The starting design was a 116-residue nanobody (VHH), modelled against a helix and the neighbouring loops of its target, a DUF952 domain-containing protein from Bacteroidota. All structures and binding effects here are predictions rather than measurements, and they could be mistaken.

Target sequence: MMLLHHIVTPEWWAKFEGLSHYESETLAQETFIHFSTPEQVEGTLNRFFVGVPRLILLHINQDLLEAELKFESAGDHGVFPHLYGKLNMSAVTQVEVIQPDTDGIWKR

Starting nanobody: QLQLVESGGGLVQAGGSLRLSCTASGSPLGMGWFRQGPGKEREFVAVINLIGDGTYYVDSVKGRFTISRDNAKNTLYLQMNSLKSEDTAVYYCAAKKTASMAWPYWGKGTRVTVSS

Backbone model:
């Protein structure tokens, strides 16, 4: 099993609970959903979500994805998984609530 | 529309210091600094939370750069000490209004050149 992650606000996530597919807030603008490998999560959290008090971290089984997954360069930050299409909920194996440390900085 | 204007760039010798400023036309929630060196893609440098007590830095600048903000002036700062030739880049201010993976607002950039 290849584990991937997606980071989303609780407010956005709530719109898709109970549906068969999930769309990230940026999917329409960027044509893909941003994923992270487990090693990339802490960096992504701190580059984009400092000061956010609570997030949802999706656990995703890569082998169950319906849409096309591409590993693409994000500049000097490395190669990141991008899902070109909607995320089928059947690939989501865990929905984790995460919070930062008291200074708003994320540790994983 | 949120407009961001950077200033404070220039030519400095290695080991020197510069302080960059970025003035916002509104009240952004998240702010950060990015840079693009010659022949490189834009990279993250530092980010600061709304209150100003939470910060995060790329490893290559930790201990040398300090991000701060003055919310009364809608101004973001980057104090750069112990500058190295590798810090030569155009520095961009970025801002956002929501928690997402996007940084929708960018300044035009200010050039920093570090000579040996």
């Amino acid at each position: 099993m290849m584990l991937l992650h997606h980071i989303v606000t609780p407010e956005w996530w709530a719109k898709f609970e109970g549906l068969s597919h999930y769309e990230s807030e940026t999917l329409a603008q960027e044509t893909f959903i941003h994923f992270s490998t487990p090693e990339q999560v802490e960096g992504t959290l701190n580059r984009f979500f400092v000061g956010v008090p609570r997030l949802i971290l999706l656990h995703i089984n890569q082998d169950l994805l319906e849409a096309e997954l591409k590993f693409e360069s994000a500049g000097d930050h490395g190669v990141f998984p991008h899902l070109y299409g909607k995320l089928n909920m059947s690939a989501v194996t865990q929905v984790e609530v995460i919070q930062p440390d008291t200074d708003g900085i994320w540790k994983r | 529309q949120l407009q961001l204007v950077e200033s404070g760039g220039g030519l400095v010798q290695a080991g020197g210091s510069l302080r960059l400023s970025c003035t916002a036309s509104g009240s952004p929630l998240g702010m950060g600094w990015f840079r693009q060196g010659p022949g490189k893609e834009r990279e993250f440098v530092a980010v600061i939370n709304l209150i100003g007590d939470g910060t995060y830095y790329v490893d290559s600048v930790k201990g040398r750069f300090t991000i701060s903000r003055d919310n009364a002036k809608n101004t973001l700062y980057l104090q750069m000490n112990s500058l190295k030739s590798e810090d030569t880049a155009v520095y961009y201010c970025a801002a956002k209004k929501t928690a997402s993976m996007a940084w929708p607002y960018w300044g035009k950039g200010t050039r920093v050149t570090v000579s040996s």

Numbering is sequential along each chain, with no antibody scheme. Binder Met101 lay among target His34, Thr44, Phe48 and Phe49. Nearby, binder Ala99 met target Phe49 and Val52, while target Phe48 supported binder Trp103 and took a backbone hydrogen bond from binder Lys96. Binder Val47 and Asn49 touched target Val50, binder Tyr56 rested on target Asn46, and binder Phe44 met target Arg47 and His77.

## Mutant 1: position 103

Changing binder tryptophan 103 to methionine made the design less likely to bind, by the model. The tryptophan had leaned on target Phe48, whereas the mutant could not be placed reliably. A flexible chain may have been a poor replacement for that ring contact in this setting, and the starting design remained the parent sequence.

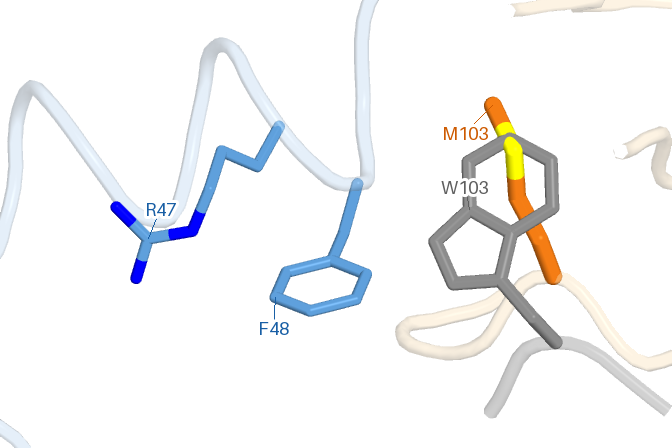
Tryptophan 103 to methionine beside target Arg47 and Phe48, with the old side chain gray, the new one orange and target residues blue. Each close-up shows one of several predicted models, with close polar atoms joined by dashes; the text goes by what most predictions agree on, which may be fewer bonds.

## Mutant 2: position 54

The substitution of glycine 54 to valine was expected to enhance affinity. Glycine had only grazed target Val50, Asp103 and Ile105, but valine settled against Val50 and Gly104, probably covering nonpolar surface that glycine could not. Binder Tyr56 also reached target Ile105, although binder Ala99 lost target Val52. This mutant became the parent sequence.

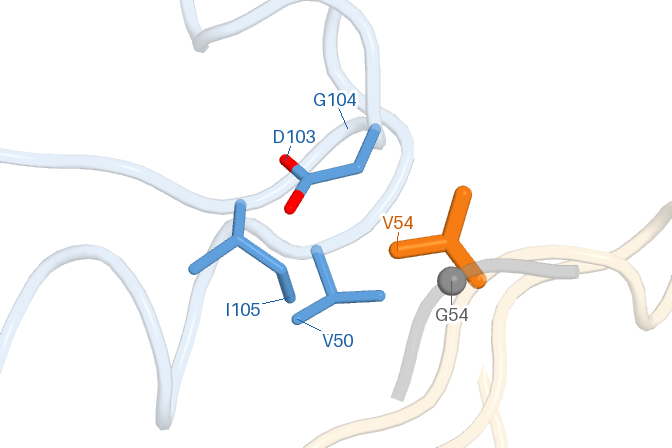
Glycine 54 to valine, with target Val50, Asp103, Gly104 and Ile105.

## Mutant 3: position 54

With valine 54 changed to tryptophan, the design scored far below the parent sequence. Valine had fitted against target Val50 and Gly104, and no dependable arrangement emerged for its replacement. The indole ring was plausibly too large for the space, and valine stayed.

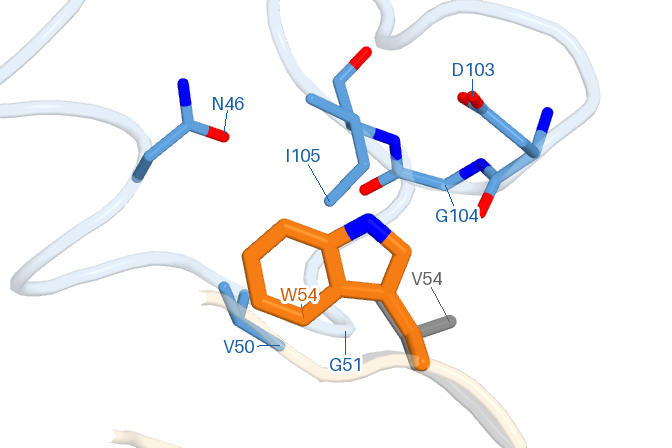
Valine 54 to tryptophan, overlaid on the parent's pose near target Val50, Gly51, Gly104 and Ile105.

## Mutant 4: position 101

Changing methionine 101 to tyrosine gave what was expected to be a stronger binder. Tyrosine kept methionine's contacts with target His34, Thr44 and Phe49, gave up Phe48, and reached His6 and Ile7, forming a hydrogen bond to the Ile7 backbone. A rigid ring tipped with a hydroxyl seems to suit a site with aromatic walls and a polar backbone group within reach. Tyr101 was carried forward.

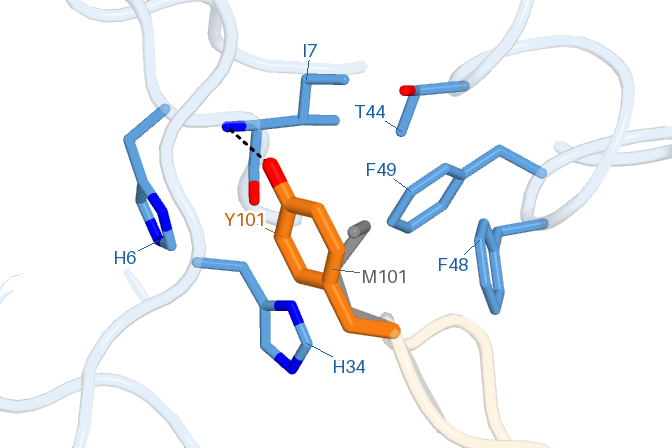
Methionine 101 to tyrosine among target His6, Ile7, His34, Thr44, Phe48 and Phe49.

## Mutant 5: position 100

Predicted binding was essentially unchanged by serine 100 to glycine. Serine had brushed target Glu25, Phe48 and Phe49, and glycine skimmed only the phenylalanines. Elsewhere, binder Glu41 lost its packing and hydrogen bond with target Gly75, while binder Glu43 was no longer near the similarly charged target Asp76. These effects may have offset each other, and serine was retained.

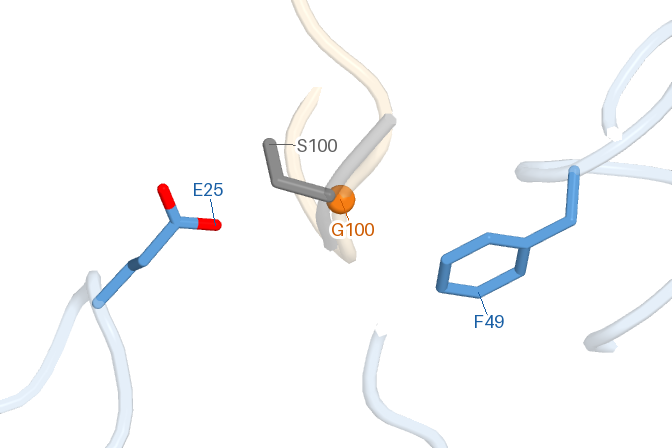
Serine 100 to glycine, with target Glu25 and Phe49.

## Mutant 6: position 52

By the model, glycine 52 to glutamate made the nanobody more likely to bind. Glycine had lacked a consistent partner, whereas glutamate lay against target Gly51. Binder Val54 also reached Gly51, and target Val50 gained a contact with binder Tyr56 and a backbone hydrogen bond from binder Asn49. No salt bridge appeared, so the benefit may have come from a closer fit along this target loop. Glu52 joined the parent sequence.

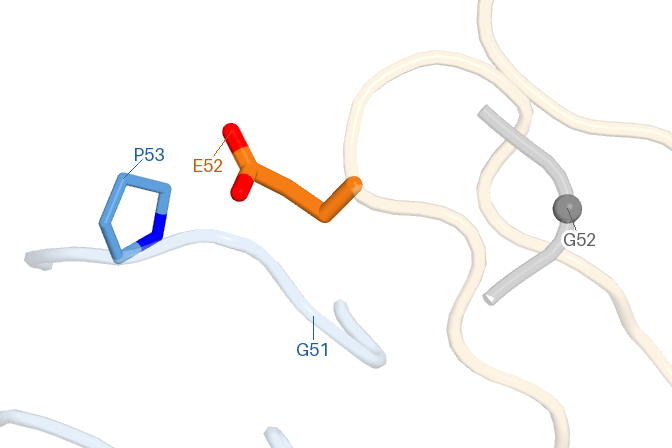
Glycine 52 to glutamate near target Gly51 and Pro53, with the earlier binder overlaid on the new pose.

## Mutant 7: position 56

Tyrosine 56 to glutamine was expected to reduce affinity sharply. Glutamine still met target Asn46 and Ile105 but lost the contact with Val50. A slim polar amide probably covered this largely nonpolar patch less well than a broad aromatic ring. Tyrosine was kept.

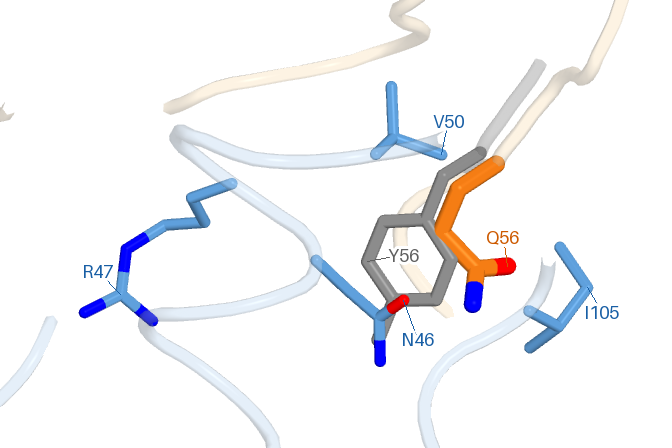
Tyrosine 56 to glutamine beside target Asn46, Arg47, Val50 and Ile105.

## Mutant 8: position 104

The mutant carrying proline 104 to phenylalanine was expected to be a much weaker binder. Proline had made no lasting contact with the target, and the mutant's placement was uncertain, so the contacts do not explain the drop. The substitution was discarded.

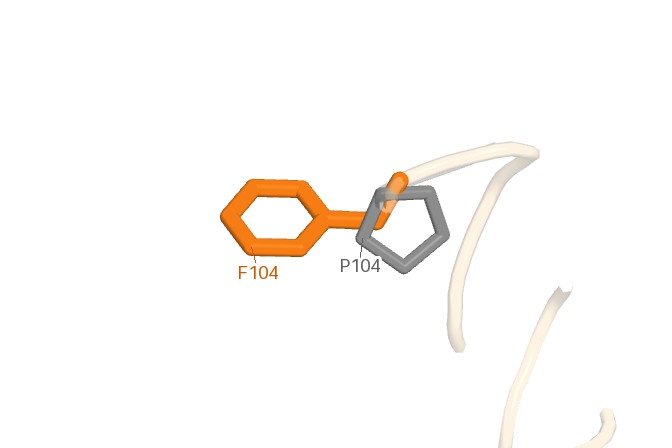
Proline 104 to phenylalanine, overlaid on the parent's pose, with no target residue near enough to draw.

## Mutant 9: positions 30, 54, 99 and 103

Four substitutions came together: glycine 30 to isoleucine, valine 54 to isoleucine, alanine 99 to isoleucine and tryptophan 103 to serine. The combination scored above the parent sequence and replaced it.

Binder Ile99 kept alanine's contact with target Phe49 and added Thr9 and Val52. Binder Ile54 rested on target Pro53, where valine had met Val50, Gly51 and Gly104. Binder Ile30 lightly touched target Val50, Gly51 and Val52 from a previously unengaged position, and binder Ser103 kept only a trace of tryptophan's contact with target Phe48.

The whole nanobody also shifted. Binder Phe44 left target Arg47 for Val50 and Ile105, binder Val47 gained target Gly51, and binder Asn49 lost its hold on target Val50. The new hydrophobic contacts may have made the tryptophan dispensable, but no single substitution can be credited.

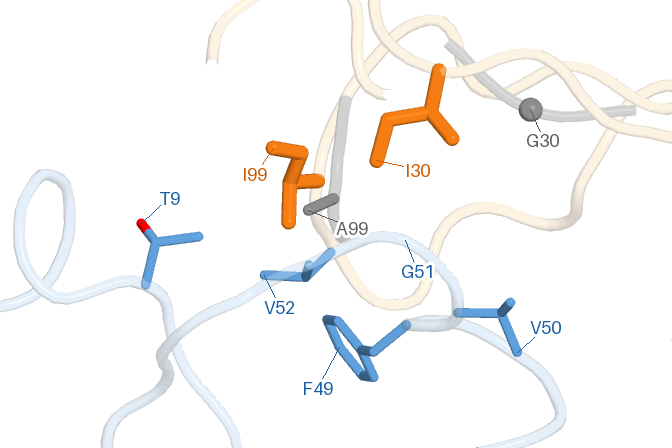
Alanine 99 to isoleucine and glycine 30 to isoleucine, with target Thr9, Phe49, Val50, Gly51 and Val52.

## Mutant 10: position 104

Proline 104 to tryptophan scored about level with the new parent sequence. In the shifted pose proline lay against target Phe48, and tryptophan exchanged that contact for a hydrogen bond to the target Arg47 backbone. Binder Ile30 also settled onto target Gly51. The contrast with phenylalanine in mutant 8 suggests that tolerance of a large ring here depended on the surrounding sequence and pose. Proline remained.

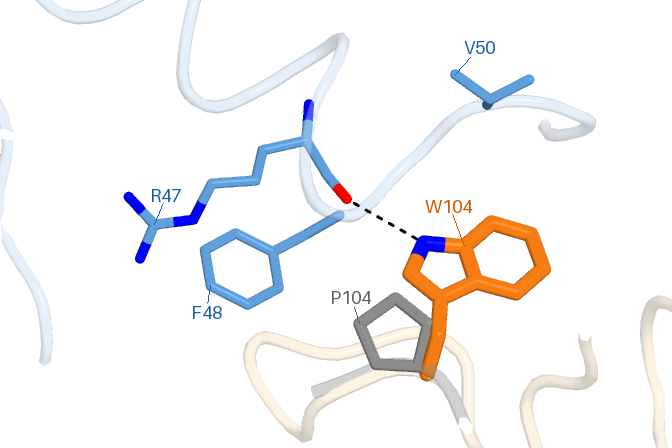
Proline 104 to tryptophan near target Arg47, Phe48 and Val50.

## Mutant 11: position 100

Changing serine 100 to arginine was expected to reduce affinity. Serine by now sat against target Glu25. Arginine formed a salt bridge with that residue and reached target Thr26, while binder Ile30 gained target Gly51. These added contacts do not account for the decline, though confining and desolvating a long charged chain may have cost more than it returned. The parent sequence stood.

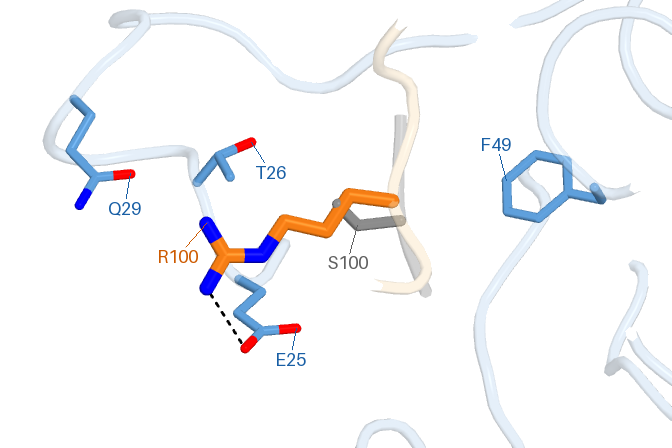
Serine 100 to arginine, with target Glu25, Thr26, Gln29 and Phe49.

## Mutant 12: position 101

Tyrosine 101 to arginine left the design less likely to bind, by the model. Arginine hydrogen-bonded to target His34 and lay against it, Phe48 and Phe49, all of which tyrosine touched in this parent. However, it lost target His6, Ile7 and Thr44 and brought a positive charge near target Arg47. Binder Ser100 also slipped off target Glu25. Poorer filling and charge repulsion probably both contributed, and tyrosine stayed.

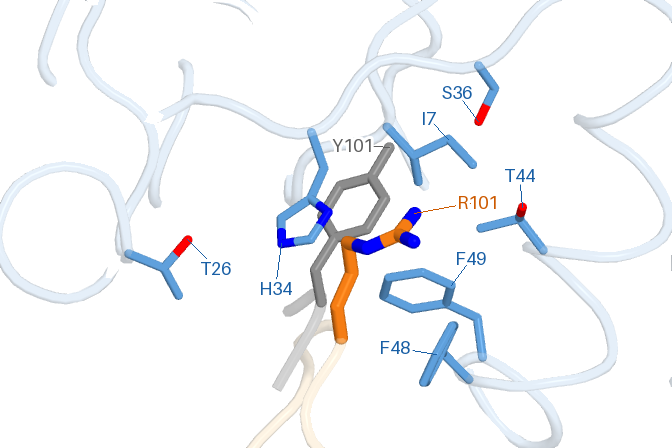
Tyrosine 101 to arginine among target Ile7, His34, Thr44, Phe48 and Phe49.

## Mutant 13: position 102

Alanine 102 to leucine made little difference to predicted affinity. Alanine had been in marginal contact with target Thr26 and Phe48. Leucine pressed against Thr26, but binder Ser100 lost target Glu25, suggesting an even trade at the edge of the interface. Leucine was not adopted.

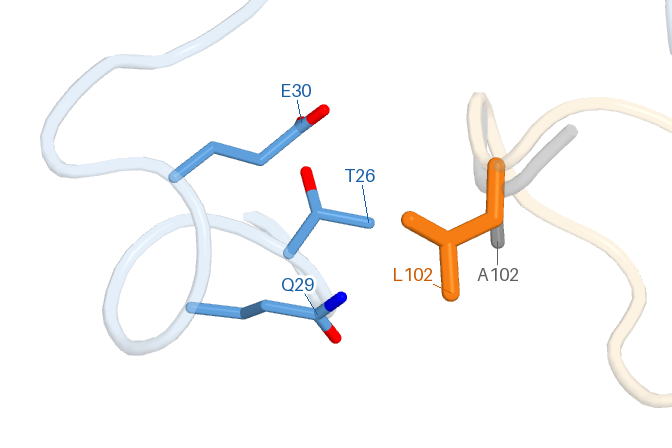
Alanine 102 to leucine beside target Thr26, Gln29 and Glu30.

## Mutant 14: position 101

A far weaker binder was expected from tyrosine 101 to glutamate. Tyrosine had filled the site between target Ile7, His34 and the two phenylalanines, whereas the model found no convincing placement for this mutant. A shorter, charged side chain would probably be costly to bury there and unable to replace the ring's packing. The parent sequence was unchanged.

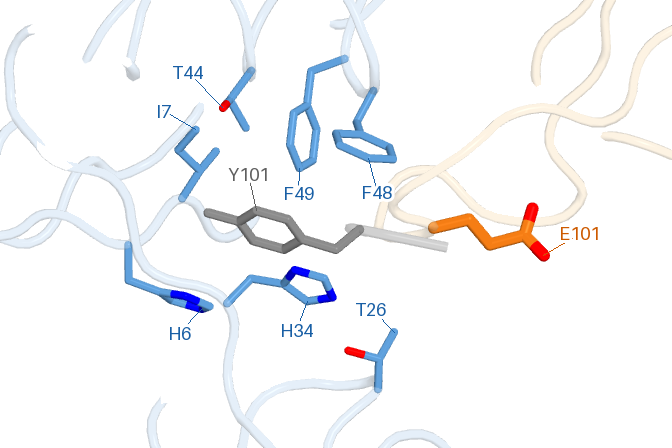
Tyrosine 101 to glutamate, overlaid on the parent's pose among target His6, Ile7, His34, Thr44, Phe48 and Phe49.

## Mutant 15: position 100

With serine 100 changed to phenylalanine, the design scored far below the parent sequence. The ring kept serine's contact with target Glu25 and added Thr26, and binder Ile30 gained target Gly51. However, binder Ile99 lost target Phe49. Since glycine was tolerated and arginine was not, bulk here may disturb how the binder loop sits. Serine was kept.

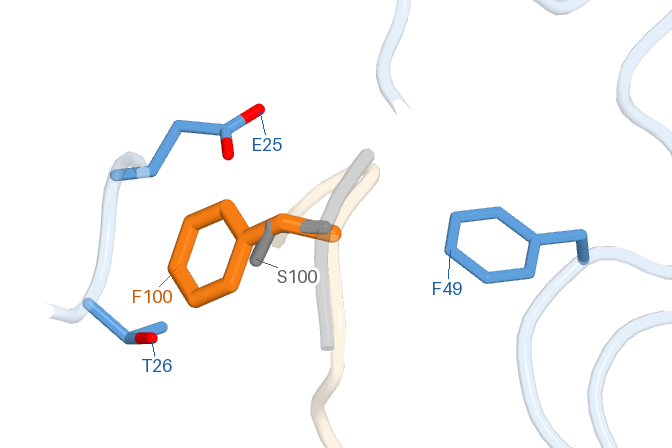
Serine 100 to phenylalanine, with target Glu25, Thr26 and Phe49.

## Mutant 16: position 56

Tyrosine 56 to tryptophan was expected to leave affinity much the same. In this parent, tyrosine lay across target Gly51, Thr102, Asp103 and Gly104. Tryptophan swapped Thr102 for target Pro53, and binder Ile30 gained target Gly51. Either aromatic ring apparently covered these loops adequately, and tyrosine was retained.

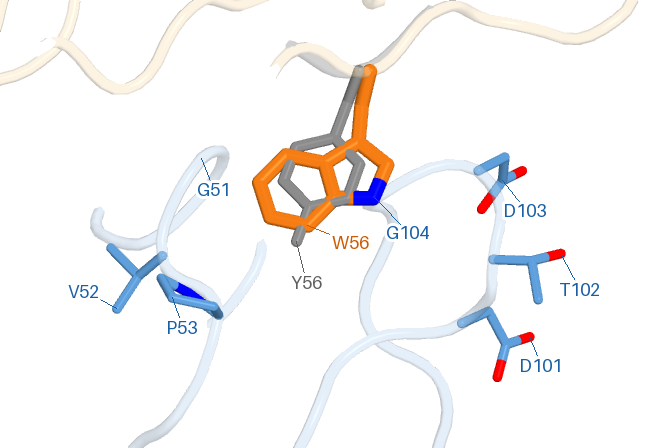
Tyrosine 56 to tryptophan near target Gly51, Pro53, Thr102, Asp103 and Gly104.

## The final design and what the predictions favored

Mutant 9 was the best of the series, scoring far above the start with a confidently predicted interface. It differed from the starting nanobody by Ile30, Glu52, Ile54, Ile99, Tyr101 and Ser103.

Final sequence: QLQLVESGGGLVQAGGSLRLSCTASGSPLIMGWFRQGPGKEREFVAVINLIEDITYYVDSVKGRFTISRDNAKNTLYLQMNSLKSEDTAVYYCAAKKTISYASPYWGKGTRVTVSS

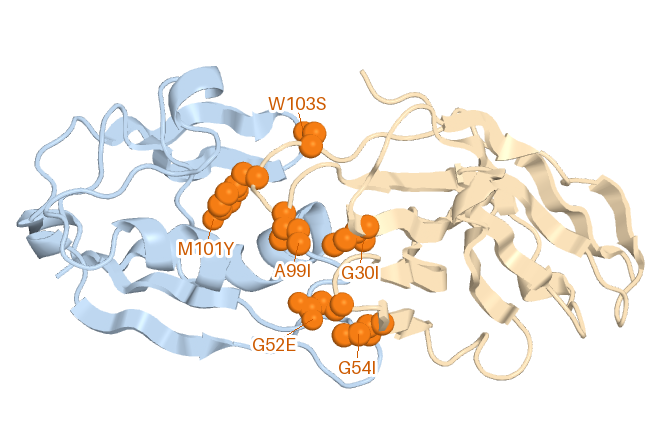
The final complex, with the target pale blue, the binder pale orange and side chains that differ from the start as orange spheres.

The predictions favored tyrosine at binder position 101, filling the site formed by target His6, Ile7, His34, Thr44, Phe48 and Phe49 and hydrogen-bonding to the Ile7 backbone. Around it, binder Ile99 covered target Thr9, Phe49 and Val52, while binder Lys96 and Pro104 engaged target Phe48.

Along the target loop from Val50 to Pro53, they favored close, mostly nonpolar packing. Binder Phe44, Val47, Glu52 and a medium-sized aliphatic residue at 54 lined this loop, and binder Asn49 hydrogen-bonded to the target Gly51 backbone. An aromatic ring at binder position 56 bridged across to target Thr102 through Gly104.

They disfavored arginine or glutamate at binder position 101, large side chains at 100 and, in the earlier pose, tryptophan at 54, glutamine at 56, methionine at 103 and phenylalanine at 104. Extra contacts with target Glu25 and Thr26, even a salt bridge, brought no predicted gain.